# Working notes: a designed minibinder against a YD repeat-containing protein

The target, a YD repeat-containing protein from Caenispirillum bisanense, poses a mixed chemical problem. Its site sets greasy patches beside positively charged side chains, with polar groups and exposed backbone in between. A binder must bury oil against oil, answer the positive charges, and leave few polar groups without a partner. The structures and rankings here were all computed, from how a model scores the interface, and none was measured.

Target sequence: MSDTAPPAPVSIAVPAGGCIRHFVTYSGIRLPLKLVTPLEDDQLDNRNTFFRGTFDALDRLVACEKLVYGTVELTHRYAYHGDGTILARAEVTGPDGEIKVIAFDETGAPAAG

Starting minibinder, 70 residues: NTYDVAMIEDKETGLGPGLAIYDKKNDKYYVGPLGPKLRQRADEVDEKEFKKVLKEYKYEPYDVDEEDLQ

Predicted starting complex, target first:
């Protein structure tokens, strides 16, 4: 355990009542990402790539970070319509710092702007 | 050939292209990211969702080793 580089510090604020969890990867092709294969903190060693999910008090994924060799290479931030599970907005920040924003209407379809 | 496979564009994630996979033998549909760990990362979807993906995303036929899909 002592030979493992620590993961990058968390820069995403954890909502009240929320938590952080770690995962091996994600599945599917749509947002929000479905993070799969949970990791405990002592399983993060020897992994070059893993995902860090920030969850709110309703157990919804509100931020997702891809970590590669201890550096956050991509970040998603999610907002939802009301207290439900339909995304209202996703913000995708790539490794170059470029930010893409996608808005969704109350049915879950992409909206203009 | 047991599978029809298409590579699909990355519209939303910033994580790269995906695959849409139809298993002709078992009449099952999958979508997931292109790359390793396919069995862990492909989601089984129903035909309605599969058709919706192909209507919404640009795609092209994709050659994949069938061994990688097993």
């Amino acid at each position: 355990m002592s030979d493992t580089a620590p993961p990058a510090p968390v820069s995403i604020a954890v909502p009240a009542g929320g938590c952080i969890r770690h995962f091996v990867t994600y599945s599917g092709i749509r947002l929000p990402l479905k993070l799969v294969t949970p990791l405990e903190d002592d399983q993060l060693d020897n992994r070059n790539t893993f995902f860090r999910g920030t969850f709110d008090a309703l157990d919804r994924l509100v931020a997702c970070e891809k970590l590669v060799y201890g550096t956050v290479e991509l970040t998603h931030r999610y907002a939802y319509h009301g207290d439900g599970t339909i995304l209202a907005r996703a913000e995708v920040t790539g490794p170059d710092g470029e930010i893409k924003v996608i808005a969704f209407d109350e049915t879950g379809a992409p909206a203009a702007g | 050939n047991t599978y029809d496979v298409a590579m699909i564009e990355d519209k939303e994630t910033g994580l790269g292209p995906g695959l849409a996979i139809y298993d002709k033998k078992n009449d099952k549909y999958y979508v997931g990211p292109l790359g390793p760990k396919l069995r862990q990362r492909a989601d089984e979807v129903d035909e309605k969702e599969f058709k919706k993906v192909l209507k919404e995303y640009k795609y092209e036929p994709y050659d994949v080793d069938e061994e990688d899909l097993q």

In the starting model, three regions of the binder met the target. Leu15 and Thr13, on a loop, packed into a greasy pocket around target Leu33, with Glu12 beside them on target Leu31 and Ile102. Arg41 and Asp43, on another loop, held the polar stretch from target Thr25 to Gly28, and Asp43 also paired with target Lys34. Glu49 and Glu56 formed salt bridges with target Arg30, while Ile8, Val31, Val53 and Tyr57 gathered around target Ile29. This design was the first baseline.

1. The first candidate carried two mutations, arginine 41 to lysine and glutamate 49 to serine. It ranked far worse, and the baseline stayed. Arg41 had bonded to target Thr25 and Tyr26, and Glu49 had paired with target Arg30. The model gave no trustworthy placement for the candidate, so its new contacts cannot be read. Lysine keeps the positive charge but has fewer hydrogen-bonding groups, which may have mattered, as may the lost charge at 49.

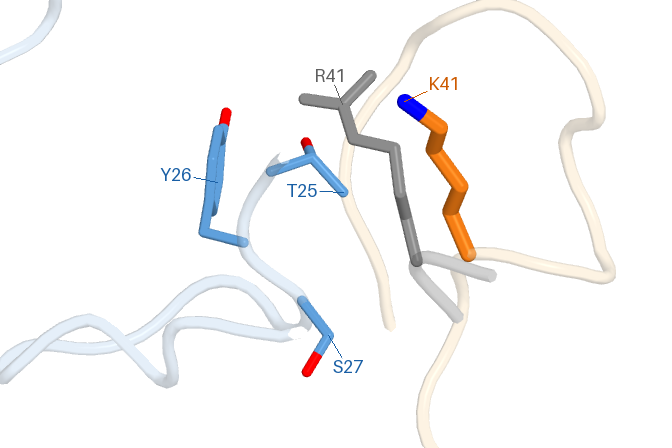
Arginine 41 to lysine near target Thr25, Tyr26 and Ser27, laid onto the earlier design's pose, with the old side chain gray, the new one orange and the target blue. Only one of the repeated predictions is pictured each time, with dashes for its possible hydrogen bonds; a bond that most other predictions lack is treated as absent in the text.

2. Next came aspartate 43 to asparagine with lysine 52 to alanine, a candidate that scored below the baseline and was dropped. Asn43 kept its hydrogen bond and packing on target Ser27 but lost the salt bridge to target Lys34, as expected for a neutral side chain. On the helix, Lys52 had only grazed target Arg30, and Ala52 made no lasting contact. The lost charge pair is the likelier cause, though the two changes were not separated.

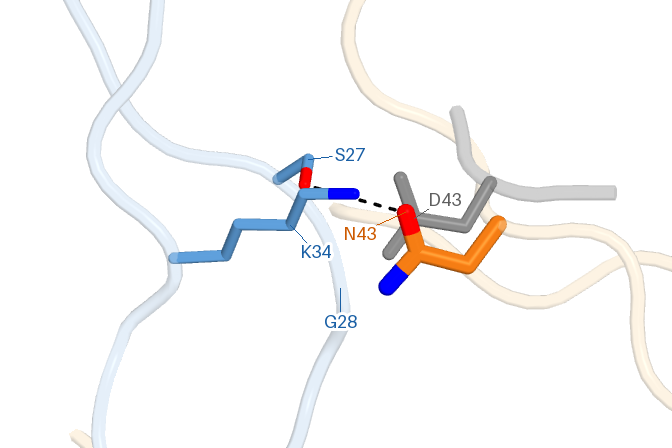
Aspartate 43 to asparagine, with target Ser27, Gly28 and Lys34.

3. Threonine 13 to leucine and arginine 41 to tryptophan were tried together and computed to be strongly unfavorable, so neither was kept. Thr13 had packed on target Leu31 and Leu33 while its backbone bonded to target His76. The candidate's pose was too uncertain to show what replaced this. Tryptophan is bulky and lacks arginine's charge, a plausible handicap on the polar stretch, but the leucine may share the blame.

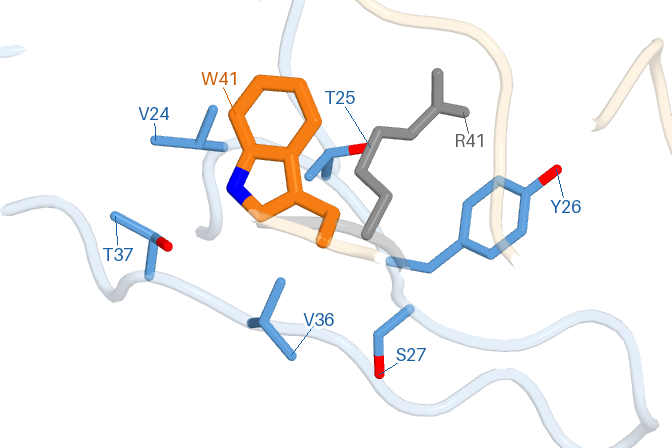
Arginine 41 to tryptophan, among target Val24, Thr25, Tyr26, Ser27, Val36 and Thr37.

4. Isoleucine 8 to phenylalanine, on the first strand, was paired with leucine 15 to histidine. The candidate ranked worse, leaving the baseline unchanged. Phe8 still packed on target Ile29. His15 merely brushed target Tyr26, whereas Leu15 had also filled the space against target Leu33 and Leu74. A more polar ring probably suits that greasy pocket poorly. Glu12 and Tyr57 each lost a packing contact too, and a new one from Pro33 to target Gly28 did not make up the difference.

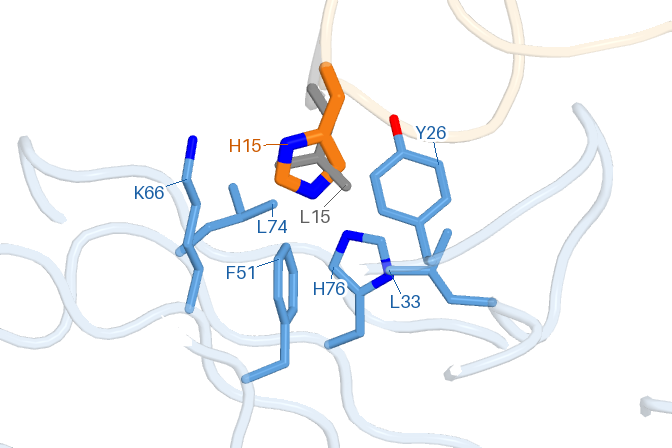
Leucine 15 to histidine in the pocket of target Tyr26, Leu33, Phe51, Lys66, Leu74 and His76.

5. With proline 33 to tyrosine and arginine 41 to leucine, the complex was predicted to be strongly destabilized, and the baseline held. Tyr33, on the third strand, still packed on target Tyr26 but no longer on Ser27. Leu41 kept only its packing on target Thr25; every hydrogen bond of Arg41 was gone. An oily side chain cannot replace those bonds, which probably accounts for part of the drop.

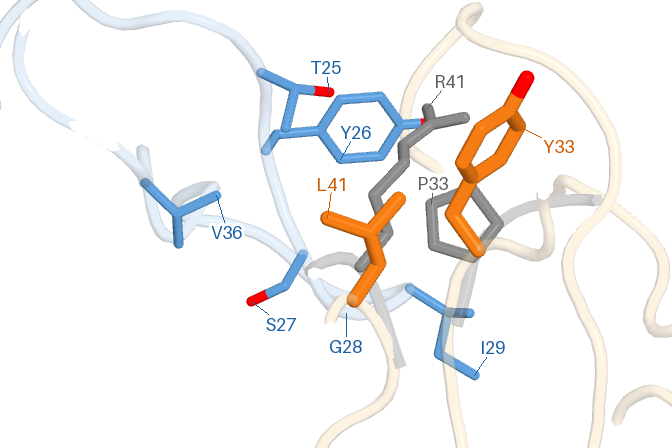
Proline 33 to tyrosine and arginine 41 to leucine, near target Thr25, Tyr26, Ser27, Gly28, Ile29 and Val36.

6. Another candidate joined glutamate 12 to valine with arginine 41 to leucine. It scored far below the baseline and was set aside. Val12 still packed on target Leu31 and Ile102, though without the hydrogen bond Glu12 had made to the backbone of Leu31. Leu41 made only glancing contacts, and Gln40 and Asp43 each lost packing nearby. Tyr57 gained a bond to the backbone of target Ile29. The loss of arginine's polar contacts again looks costly, but valine 12 was not tested alone.

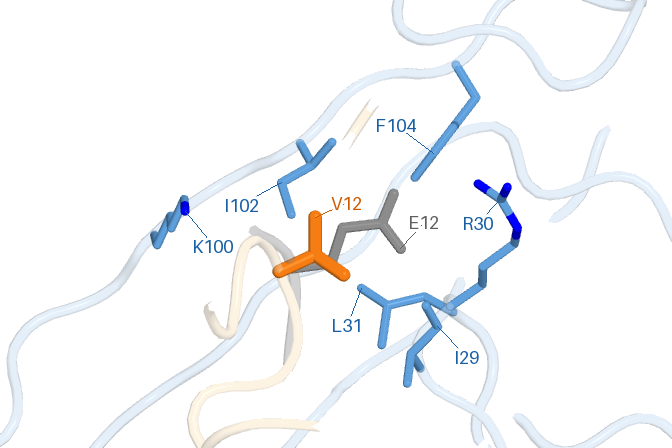
Glutamate 12 to valine, near target Ile29, Arg30, Leu31, Lys100, Ile102 and Phe104.

7. Aspartate 43 to asparagine returned, this time beside glutamate 49 to methionine. The result ranked far worse, so both were discarded. In the baseline these two acids paired with target Lys34 and Arg30. No reliable pose emerged for the candidate, so what became of either site is unknown. Both mutations remove a negative charge facing a positive one, a reasonable explanation for the fall.

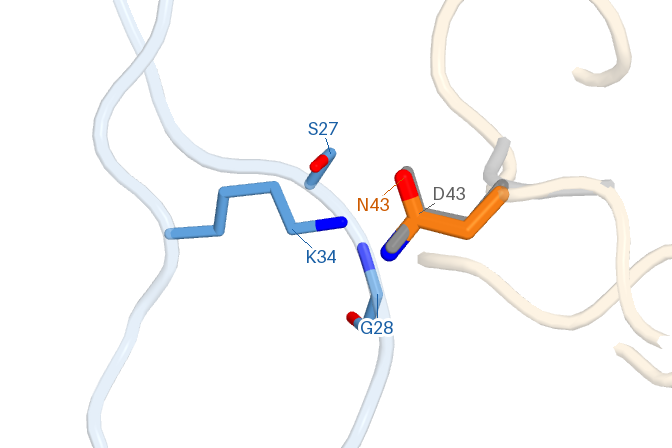
Aspartate 43 to asparagine, laid onto the earlier design's pose beside target Ser27, Gly28 and Lys34.

8. Arginine 41 to asparagine was combined with valine 53 to glutamate, on the helix; the pair was computed to be highly unfavorable and not adopted. Glu53 kept its packing on target Ile29 and even gained a salt bridge to target Arg30. Asn41, however, held only the backbone-to-backbone bond with target Gly28. Gln40 and Tyr57 also lost packing. The shorter, uncharged asparagine probably gave up more than the new salt bridge returned.

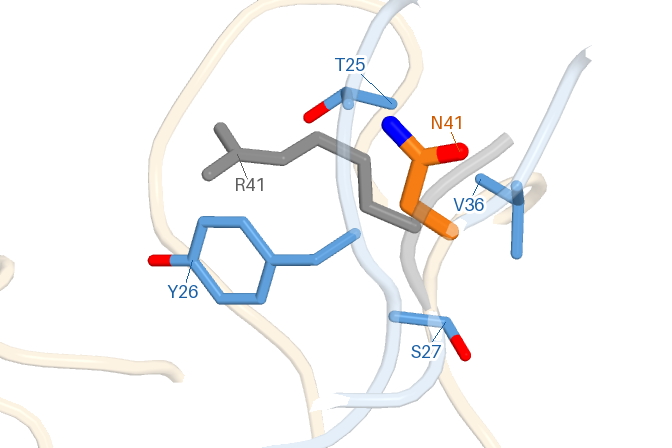
Arginine 41 to asparagine, with target Thr25, Tyr26, Ser27 and Val36.

9. Isoleucine 8 to valine and glutamate 12 to phenylalanine made up the next candidate. It ranked better, and both mutations were carried into a new baseline. Val8 touched target Ile29 only lightly. Phe12 gave up the hydrogen bond to the backbone of target Leu31, kept its packing on Leu31 and Ile102, and added Pro110. A large aromatic ring fits such greasy neighbors, so it may have driven the gain, but the mutations were never split.

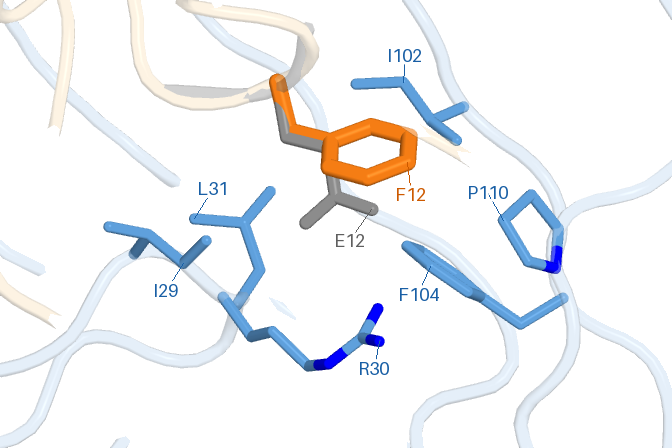
Glutamate 12 to phenylalanine, with target Ile29, Arg30, Leu31, Ile102, Phe104 and Pro110.

10. On this new baseline, leucine 15 to tyrosine and aspartate 43 to isoleucine were tested, and the candidate scored far below it. Neither was retained. Leu15 had been packed among target Tyr26, Leu33, Phe51, Lys66 and Leu74, and Asp43 had bonded to Ser27 and paired with Lys34. The candidate's pose could not be trusted. Isoleucine certainly cannot form that charge pair, while tyrosine's extra bulk may have crowded the pocket.

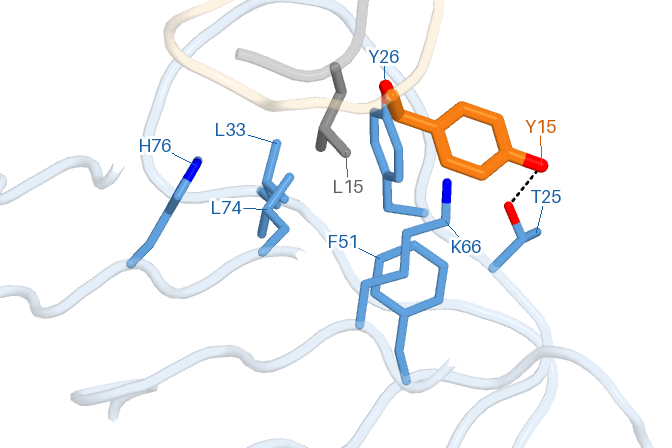
Leucine 15 to tyrosine, with target Thr25, Tyr26, Leu33, Phe51, Lys66, Leu74 and His76.

11. Threonine 13 to asparagine came with tyrosine 57 to leucine, and together they were predicted to destabilize the complex badly. The baseline stood. Asn13 kept packing on target Leu31 but lost Leu33 and the backbone bond to His76. Leu57 found no stable partner where Tyr57 had packed on target Ile29. Phe12 also lost Leu31 and Ile102, so the disturbance spread. Asparagine's greater polarity may be a poor match for this greasy edge.

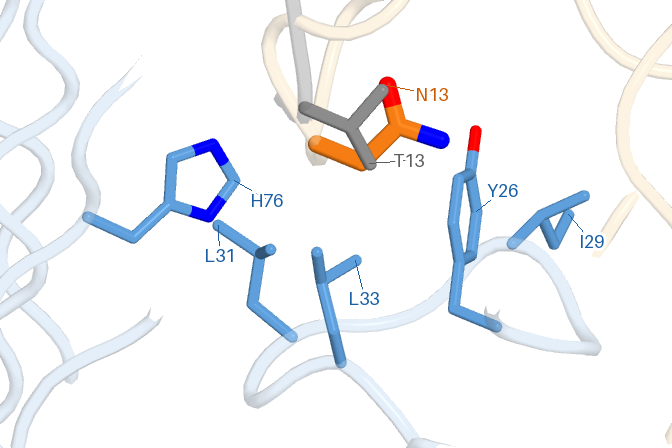
Threonine 13 to asparagine, near target Tyr26, Ile29, Leu31, Leu33 and His76.

12. Glycine 32 to alanine, on the third strand, and tyrosine 57 to phenylalanine were then introduced together. The candidate scored above the baseline and replaced it. Ala32 grazed target Gly28 and Ile29 much as glycine had, and Phe57 still packed on Ile29. Gln40 regained its packing on target Thr25. The contacts barely explain the gain; perhaps dropping tyrosine's hydroxyl, which had no listed partner, suited the greasy surroundings.

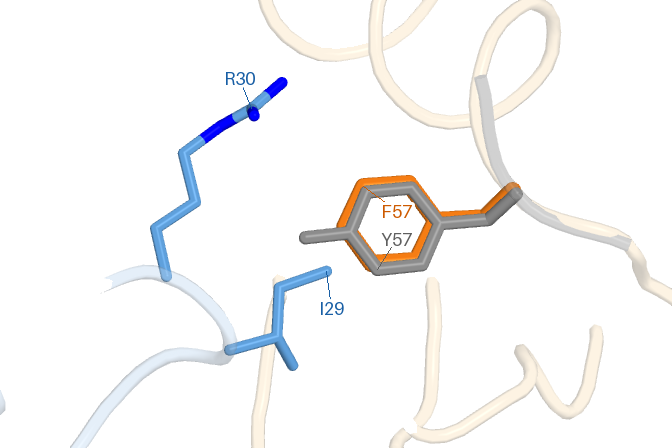
Tyrosine 57 to phenylalanine, with target Ile29 and Arg30.

13. Valine 8 back to isoleucine was joined by leucine 15 to asparagine. This candidate ranked worse, and the baseline was kept. Ile8 recovered its packing on target Ile29. Asn15 gained hydrogen bonds to target Tyr26 and Lys66 but lost its packing on Leu33, while Thr13 and Arg41 also lost contacts. The new polar bonds seem not to have repaid the lost greasy burial.

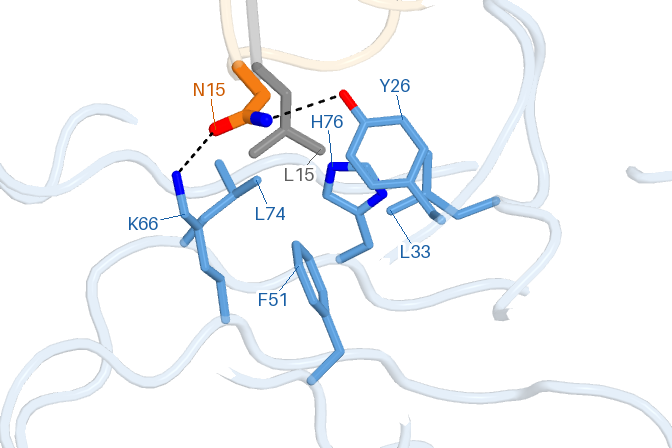
Leucine 15 to asparagine, with target Tyr26, Leu33, Phe51, Lys66, Leu74 and His76.

14. Valine 31 to histidine and proline 33 to glutamate, both on the third strand, gave a candidate that fell far below the baseline and was rejected. His31 still packed on target Ile29. Glu33 gained a hydrogen bond to target Tyr26 but lost Ser27 and Gly28. Elsewhere, the backbone bond from Lys11 to target Lys100 vanished, as did some of Arg41's bonds. The added polarity may have unsettled the strand's fit.

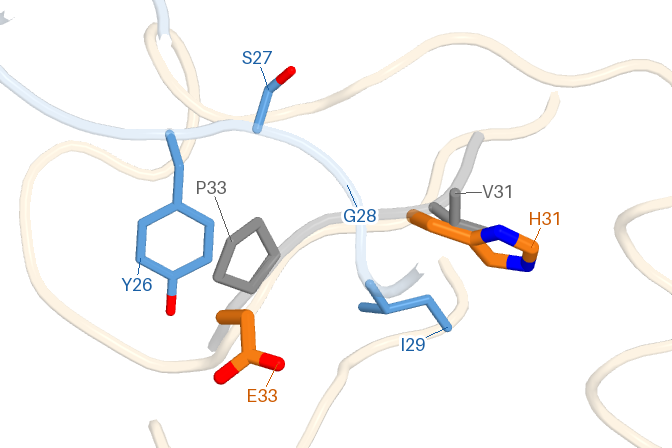
Valine 31 to histidine and proline 33 to glutamate, with target Tyr26, Ser27, Gly28 and Ile29.

15. Phenylalanine 12 to serine, together with proline 33 to valine, was computed to be very unfavorable, and the baseline remained. Ser12 only skimmed target Leu31, Val92 and Ile102, far less than Phe12 had covered. Val33 packed on target Tyr26 and Ile29 but left Ser27 and Gly28. The backbone bond from Lys11 to target Lys100 also disappeared. Serine is too small and polar to fill a greasy patch, a likely part of the loss.

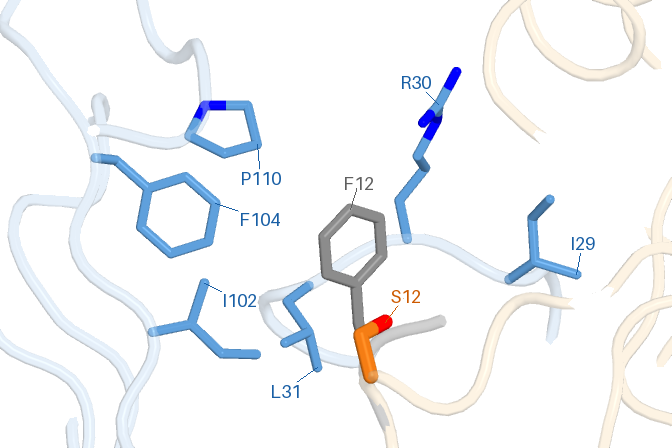
Phenylalanine 12 to serine, near target Ile29, Arg30, Leu31, Ile102, Phe104 and Pro110.

16. Valine 31 to threonine and proline 33 to asparagine also ranked worse than the baseline and were not kept. Thr31 still packed on target Ile29, and Val8 packed there more firmly. Asn33 held target Tyr26 but lost Ser27 and Gly28, while Arg41 lost its packing on Thr25 and its bond to the backbone of Tyr26. Proline's greasy surface may suit this spot better than a polar amide.

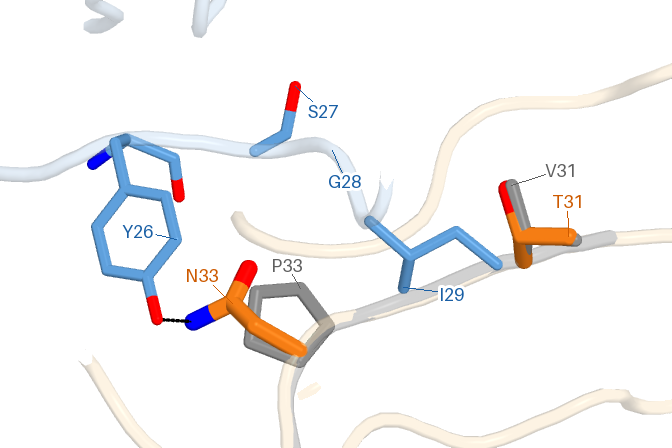
Valine 31 to threonine and proline 33 to asparagine, with target Tyr26, Ser27, Gly28 and Ile29.

17. Arginine 41 to asparagine and aspartate 43 to glutamate formed a candidate that scored below the baseline, which was left as it was. Asn41 kept bonds to target Thr25, the backbone of Tyr26 and Gly28, but lost its packing and the bond to Tyr26's side chain. Glu43 preserved the salt bridge to target Lys34, yet let go of Ser27. The longer acid answers the charge, but apparently not the whole site.

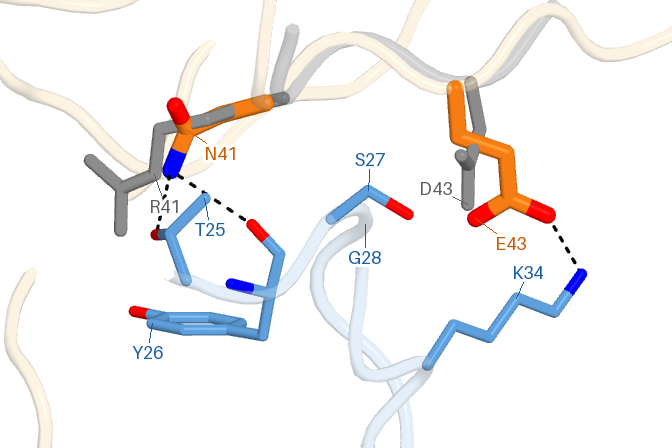
Arginine 41 to asparagine and aspartate 43 to glutamate, with target Thr25, Tyr26, Ser27, Gly28 and Lys34.

The best design was therefore the baseline from candidate 12, which ranked better than the start. It carried isoleucine 8 to valine, glutamate 12 to phenylalanine, glycine 32 to alanine and tyrosine 57 to phenylalanine.

Final sequence: NTYDVAMVEDKFTGLGPGLAIYDKKNDKYYVAPLGPKLRQRADEVDEKEFKKVLKEFKYEPYDVDEEDLQ

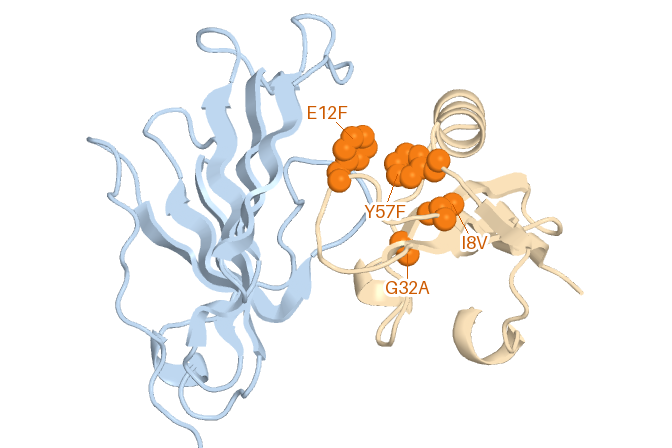
The whole final complex, target pale blue and binder pale orange, with the side chains that differ from the start shown as orange spheres.

What this target wants from a binder, as far as the predictions go, is grease and charge kept in their proper places. They favor leucine at 15, where histidine, tyrosine and asparagine all came with losses, and a large aromatic at 12, against target Leu31, Ile102 and Pro110. Threonine at 13 and proline at 33 are also favored over everything tried there. Around target Ile29, phenylalanine at 57 and valine at 31 look suitable, while valine at 8 was part of a gain despite its light touch.

For the polar stretch, the predictions favor arginine at 41: lysine, leucine, tryptophan and asparagine all appeared in losing candidates. They favor aspartate at 43, which reaches both Ser27 and Lys34, and glutamate at 49, facing Arg30. What to avoid is neutralizing those acids, placing polar groups in the Leu15 pocket, or expecting one new bond to repay lost packing. Every candidate changed two positions at once, so each of these lessons is a lean rather than a proof.